Scientist: The target is a bacterial protein containing a SnoaL-like domain, and the binder is an 88-residue helical minibinder.

Target sequence: MQQVLGQGFYGADYALTTNIQRDGHARRVDCNARLWRDAMNEQAIREALNTHWRASADGDLDAEHTIYADDAICDYPQSGERIHGRINLQALRGHHPGKPSGFAIRRIQGEGNLWITEYTINYQGRIAYTVSVMEFREGKVVHETQYFADPFEAPDWRSQWVERTA

Starting binder: SREEKILKILNELNINELKIIAAFLFKALGFLTDAEYKFIMSSLSDEKDRKRAEEKYKELQKFIKNEEDAKDALELAFEVIYEKEKKQ

The predicted pose of the binder on its target:
């Protein structure tokens, strides 16, 4: 597993020369402070997201919802629904009629405060292909947009250009 | 020298402890808001590492008399983190 925050995160720009020469321009720490802060914030976000998705997969509603600000908004564009507030969102998810049998993260990717997770939820053989788009502010999700897609058969008209995956 | 003494302290620490030290210095230098600091520190959650980092920070502070000293210490911490991560 290669999800360690530190790999490459401090790059050559963070390398401190140990010679006695410290010029009168912006110090390395002043130039690197934003980059280091952003990298540490990214690490914290990735850990929060990993905890969130693990809790979601386990059905641990309390742990799952710690990531949200109290007034977080979640949009479901496909149904035209907006959920206001962490409490409402948790109640909605706690009343979900489906019972997942599997949960798989394809990837978690982001920059700054905007993060995307691609994942699938297996409902006893029915796969929901899901994308979560999250905006962070001060360590909490303040806005999430979720897309849920059902599988569909590969149409014949494009078969000559594709290969079939799993 | 002061730099050598700082480096001796920093080189005794593991990467997580060094990141905690760096966060302490960033907070002291005003590079992090209270909210940013709390969020970053929550990701560095190992209580043993945090406690040891706090103890070593007290030793480090003997060599920090002003803002410029704190910036120097932070630069050295970055270097030590980089070198330790490169060896992994």
């Amino acid at each position: 597993m290669q999800q360690v925050l530190g790999q490459g995160f401090y790059g050559a720009d963070y390398a401190l020369t140990t010679n006695i020469q410290r010029d009168g321009h912006a110090r390395r720490v002043d130039c690197n402070a934003r980059l280091w802060r952003d990298a540490m914030n990214e690490q914290a976000i990735r850990e929060a997201l990993n905890t969130h998705w693990r809790a979601s997969a386990d059905g641990d509603l309390d742990a799952e919802h710690t990531i949200y600000a109290d007034d977080a908004i979640c949009d479901y564009p496909q149904s035209g629904e907006r959920i206001h507030g962490r409490i409402n969102l948790q109640a909605l998810r706690g009343h979900h009629p489906g019972k997942p049998s599997g949960f798989a993260i394809r990837r978690i990717q982001g920059e700054g405060n905007l993060w995307i997770t691609e994942y699938t939820i297996n409902y006893q053989g029915r796969i929901a292909y899901t994308v979560s788009v999250m905006e962070f502010r001060e360590g909490k999700v303040v806005h999430e947009t979720q897309y849920f897609a059902d599988p569909f058969e590969a149409p014949d008209w494009r078969s000559q250009w594709v290969e079939r995956t799993a | 020298s002061r730099e050598e003494k700082i480096l001796k302290i920093l080189n005794e620490l593991n990467i997580n402890e060094l990141k905690i030290i760096a966060a302490f210095l960033f907070k002291a230098l005003g590079f992090l808001t209270d909210a940013e600091y709390k969020f970053i520190m929550s990701s560095l959650s190992d209580e043993k590492d945090r406690k040891r980092a706090e103890e070593k920070y007290k030793e480090l502070q003997k060599f920090i008399k002003n803002e410029e000293d704190a910036k120097d210490a932070l630069e050295l911490a970055f270097e030590v983190i980089y070198e330790k991560e490169k060896k992994q």

What is the site like?

Colleague: It follows a helical stretch of the target from V29 to A48, plus neighboring loops. Target V29, A33, W36, M40, A44 and I45 offer nonpolar surface, with arginines R22, R27, R28 and R37 nearby. All structures and binding effects here come from computation, not measurement.

Scientist: The first trial is L32Q. Binder L32 sits in a loop, resting against target R37. What happens?

Colleague: It scores below the starting design, with no reliable placement on the target. Leucine probably covers the nonpolar stem of the arginine better than polar glutamine can.

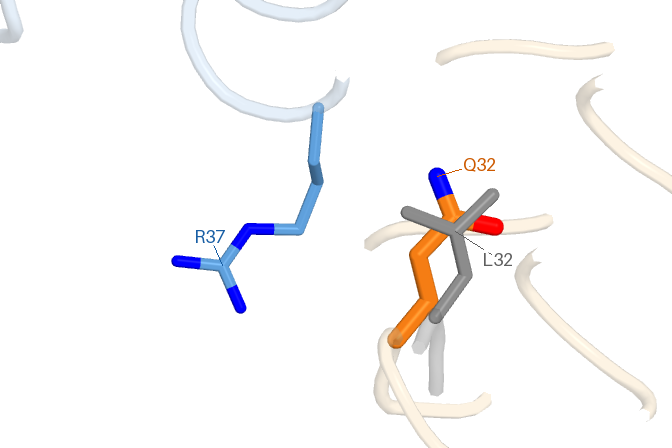
Binder L32Q beside target R37, with the old side chain gray, the new one orange and target residues blue. Only one of the repeated predictions is pictured each time, with dashes for its possible hydrogen bonds; some don't hold up in repeat predictions, and the text doesn't count them.

Scientist: What about L32Q with F26I, E36D and L44V? Binder F26, in helix 2, lies against target A33 and W36. Binder E36 only grazes target R37, and binder L44 grazes target M40 and Q43.

Colleague: Predicted affinity is far lower, and the binding mode is uncertain. L32Q is already unfavorable alone, and branched isoleucine may not match the reach of phenylalanine, but the four effects can't be separated.

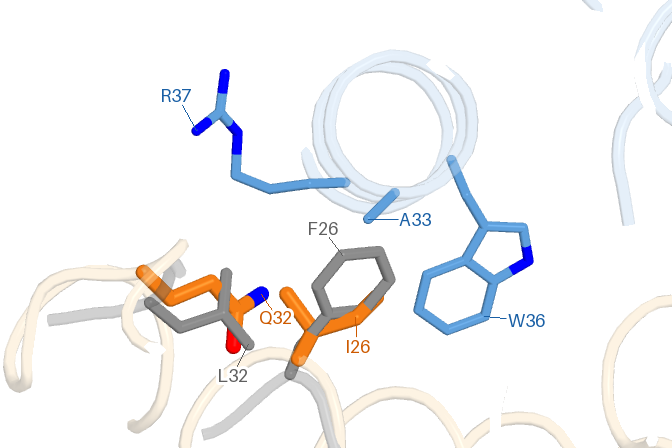
Binder F26I and L32Q with target A33, W36 and R37.

Scientist: I40V shortens a helix 3 residue that touches target M40. How does that fare?

Colleague: It scores far below the starting design, and no dependable complex emerges. Valine is just one carbon smaller, so the fit against the methionine may be tight, or the isoleucine may help support the binder's fold.

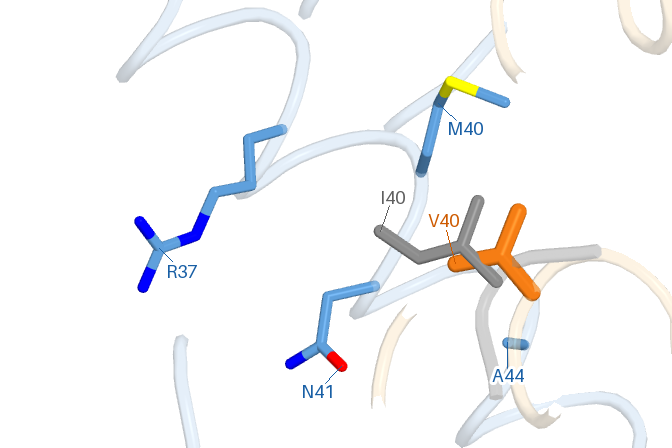
Binder I40V with target R37, M40, N41 and A44.

Scientist: Binder K27, in helix 2, has no lasting contact with the target. What does K27H do?

Colleague: Predicted binding is improved, making this the incumbent. Histidine doesn't engage the target either, but neighboring binder F26 gains target V29 and R37, while binder F39 loses target N41 and binder F78 loses target V29. Any benefit is presumably indirect, perhaps through how helix 2 settles.

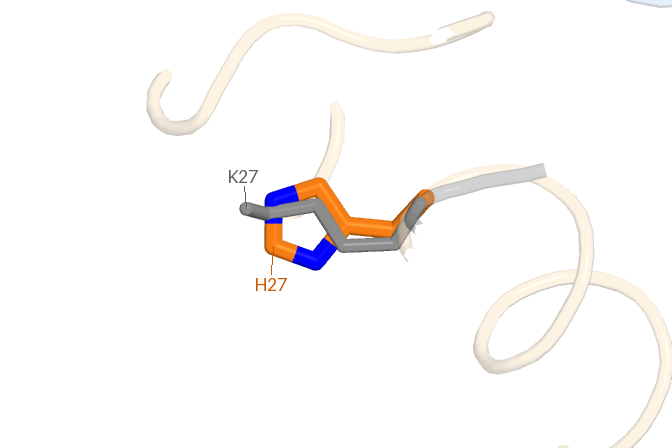
Binder K27H, with no target residue close enough to draw.

Scientist: Now take L44G, D72T, F78W and Y82R together. Binder L44, in a loop, brushes target Q43. In helix 5, D72 forms a salt bridge with target R27, F78 meets target Y10, Y14 and W36, and Y82 has no regular partner.

Colleague: That scores below the incumbent, and the binder shifts. Its T72 loses the salt bridge, W78 keeps target Y10 and W36 but not Y14, and G44 and R82 only skim target E47 and Y10, respectively. Binder S43 also leaves target E47. The lost charge pair or the bulkier ring could be responsible, though neither is isolated.

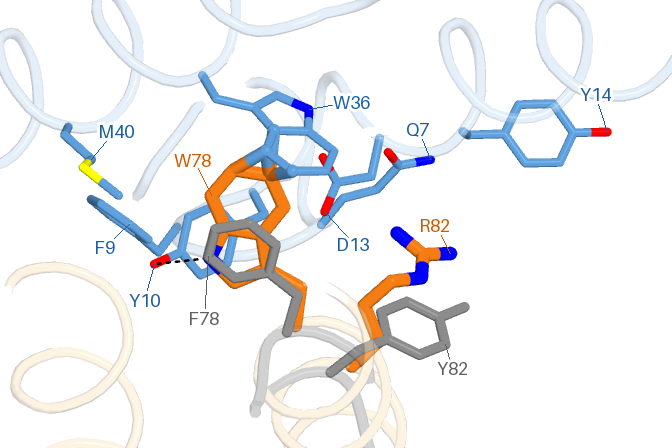
Binder F78W and Y82R with nearby target residues, including Y10, Y14 and W36.

Scientist: Another trial combines F26R, L32Y, E36D and F78Y. Binder F26 now spans target V29, A33, W36, R37 and M40. Binder L32 and E36 lean on target R37, and binder F78 on target Y10, Y14 and W36.

Colleague: Predicted binding is greatly reduced, with no trustworthy pose. Arginine would bring positive charge onto a largely nonpolar patch beside target R37, which is a plausible problem, but the other changes may share the cost.

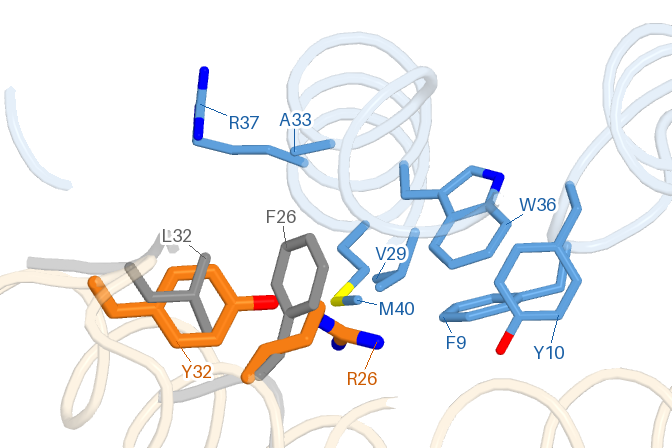
Binder F26R and L32Y laid onto the earlier design's pose, with target residues including A33, W36, R37 and M40.

Scientist: And E75M? Binder E75, in helix 5, forms salt bridges with target R27 and R28, and both touches and hydrogen-bonds to the backbone of target R28 and V29.

Colleague: Predicted affinity is lower. Methionine lies against target I20, H25, R28 and V29 but can't reproduce those polar bonds. The binder moves, and its E68 and K71 lose interactions with target R27. Binder F39 gains target A48 and binder L44 gains target M40, but in this background the added packing apparently doesn't compensate.

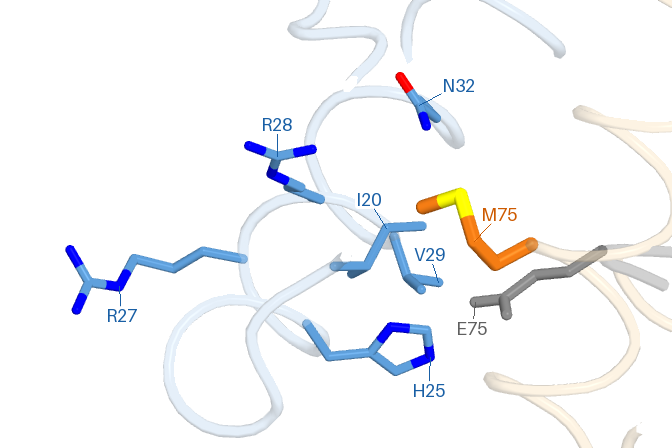
Binder E75M with target I20, H25, R27, R28, V29 and N32.

Scientist: What about F78L, at the binder ring that meets target Y10, Y14 and W36?

Colleague: It scores below the incumbent and adopts a different pose. Of those partners, leucine keeps only W36. A broad, flat ring probably suits this aromatic neighborhood better than a smaller, branched side chain.

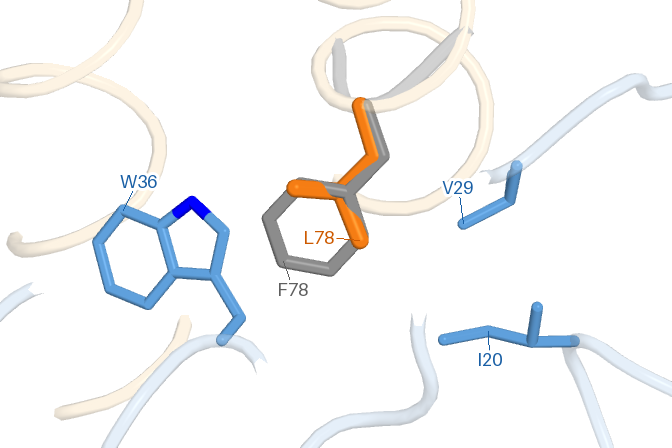
Binder F78L with target I20, V29 and W36, the old binder laid onto the new pose.

Scientist: Y57F removes a hydroxyl from a helix 4 residue with no persistent target contact. What is the result?

Colleague: It scores above the incumbent and replaces it. The pose shifts, binder K71 stops packing against target D30, and binder F78 leaves target Y10. F57 itself has no stable target partner in this comparison, so the contacts don't explain the gain.

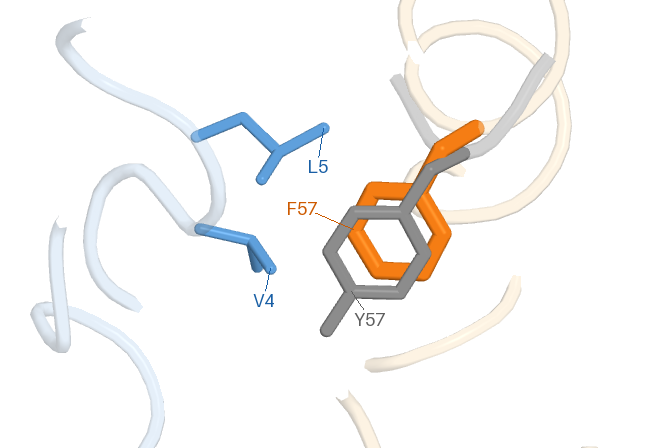
Binder Y57F with target V4 and L5, the old binder laid onto the new pose.

Scientist: Consider F26M, K71E, E75M and Y82R. Binder F26 covers target V29, A33, W36, R37 and M40. Binder K71 touches target R27 and V29 and pairs with target D30. Binder E75 pairs with target R27 and bonds to the backbone of target R28 and V29, while binder Y82 stays clear.

Colleague: Predicted affinity is higher, and all four changes enter the incumbent. In a shifted pose, binder M26 keeps target A33, W36 and R37, binder E71 forms a salt bridge with target R27, and binder M75 rests on target V29 and N32. Binder R82 remains unengaged. Binder K19 and A22 gain packing on target W36, although binder F31, E36 and E68 each lose an interaction.

E71 may take over the pairing with target R27, which would explain why E75M is tolerated here after being unfavorable alone. Still, no single change can take the credit.

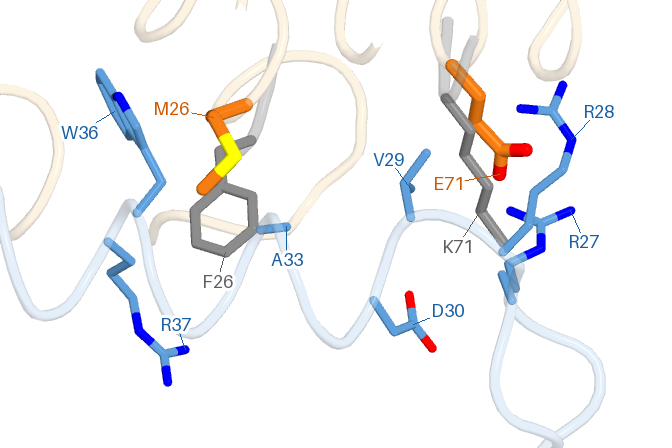
Binder F26M and K71E with target residues including R27, V29, D30, A33, W36 and R37.

Scientist: How about A28G, L29K, E54L and K58Y? In helix 2, binder A28 touches target Y14 and binder L29 grazes target I20 and R22. In helix 4, binder E54 sits near the like charge of target D13, and binder K58 has no consistent partner.

Colleague: Predicted binding is essentially unchanged, so the incumbent stays. Binder L54 meets target V4, while G28, K29 and Y58 hold no contacts. As the pose shifts, binder F31, F57 and Q61 lose target R22, Y14 and A15, respectively. Relief of the charge repulsion may offset those losses.

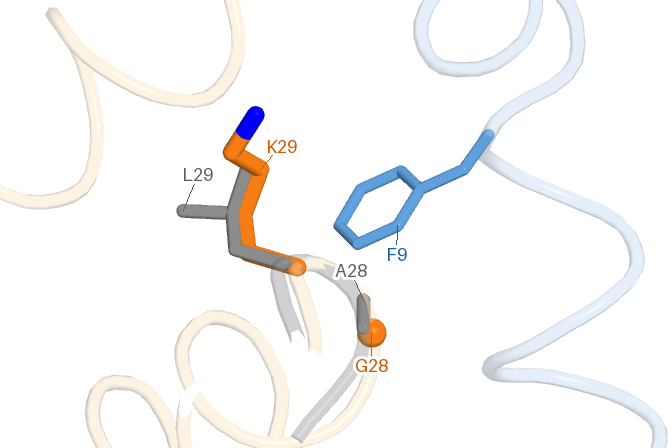
Binder A28G and L29K with target F9, the old binder laid onto the new pose.

Scientist: F39W enlarges a helix 3 ring that sits against target A44, I45 and G139. How does it compare?

Colleague: It scores far below the incumbent. Tryptophan keeps those partners and even adds a hydrogen bond to target N41, so the contacts alone don't account for the drop. The larger ring may fit this spot only with strain.

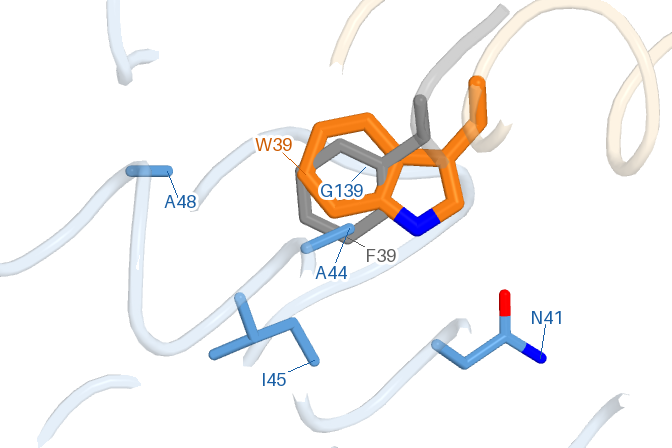
Binder F39W with target N41, A44, I45, A48 and G139.

Scientist: K48E reverses a charge in helix 4, where the lysine doesn't regularly touch the target.

Colleague: Predicted affinity is about the same, and the change isn't kept. Glutamate also stays off the target, suggesting that charge matters little here.

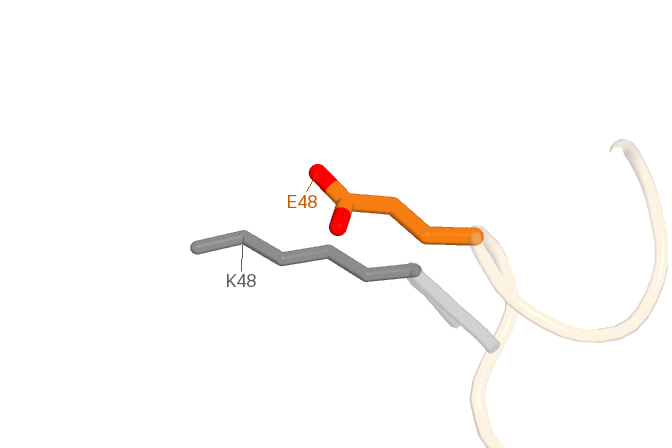
Binder K48E, with no target residue close enough to draw.

Scientist: What does E85I do? Binder E85, late in helix 5, has no lasting target contact.

Colleague: It scores level with the incumbent, which stays. Isoleucine finds no partner, but the pose moves. Binder K19, A22 and M26 leave target W36, while binder M26, D72 and M75 gain target M40, H25 and R28, respectively. Those exchanges seem to balance.

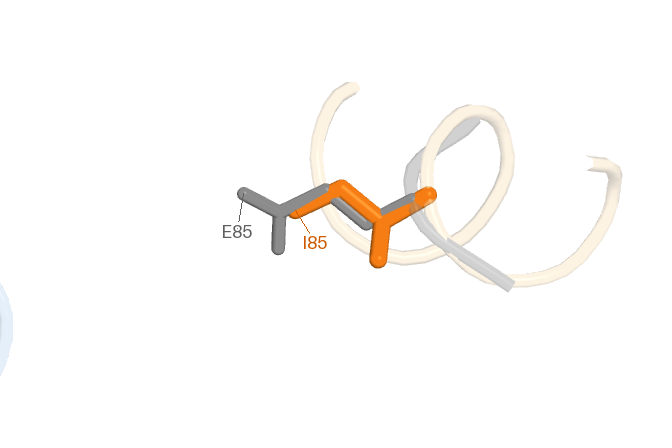
Binder E85I, the old binder laid onto the new pose, with no target residue close enough to draw.

Scientist: And L60I, at a helix 4 leucine that doesn't engage the target?

Colleague: Predicted binding is effectively unchanged, and the incumbent holds. Isoleucine stays off the target too, though binder F31 loses target R22. The two similar side chains probably serve the fold equally well.

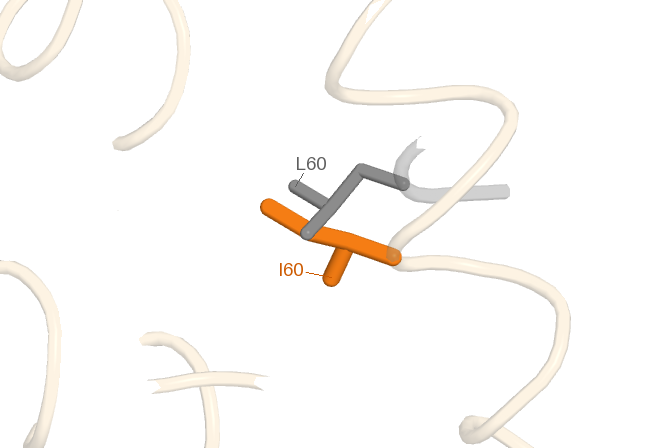
Binder L60I, with no target residue close enough to draw.

Scientist: F24S removes a helix 2 ring that just brushes target Y14. What follows?

Colleague: Predicted affinity is much the same, so it isn't carried forward. Serine skims target M1 in a shifted pose. Binder M26 trades target R37 for M40, and binder I81 reaches target W36 as binder K19 and A22 leave it. The ring seems to contribute little at the interface.

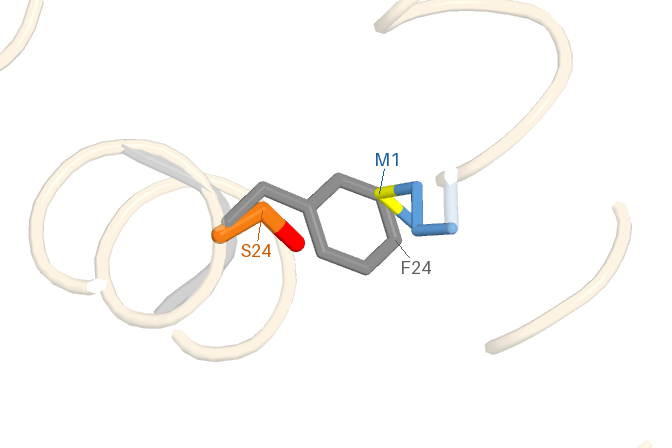
Binder F24S with target M1, the old binder laid onto the new pose.

Scientist: Which design is best overall?

Colleague: The one carrying F26M, K27H, Y57F, K71E, E75M and Y82R. It scores far above the start, with a confidently predicted interface.

Final binder: SREEKILKILNELNINELKIIAAFLMHALGFLTDAEYKFIMSSLSDEKDRKRAEEKFKELQKFIKNEEDAEDALMLAFEVIREKEKKQ

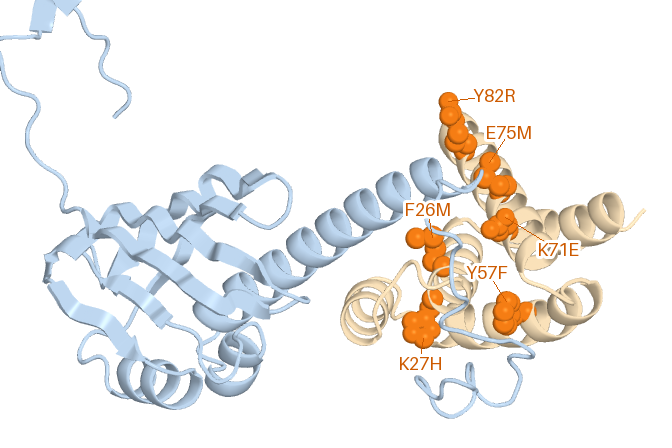
The final complex, with the target pale blue, the binder pale orange and side chains that differ from the start as orange spheres.

Scientist: So what does this target want from a binder?

Colleague: The predictions favor well-fitted nonpolar side chains along its helical stretch. Single changes support binder L32 against target R37, binder I40 against target M40, binder F39 against target A44, I45 and G139, and binder F78 beside target W36. Methionine or phenylalanine suits binder position 26, over target A33 and W36.

They also favor acidic partners for the target's arginines: in the final design, binder E67 and E71 pair with target R27, and binder D72 with target R28. Binder H27 and F57 are favored too, for less clear reasons, while binder positions 24, 48, 60 and 85 tolerate the changes tried.

The predictions argue against glutamine at binder position 32, smaller side chains at 40 or 78, tryptophan at 39, and removing the acid at 75 without compensating changes nearby.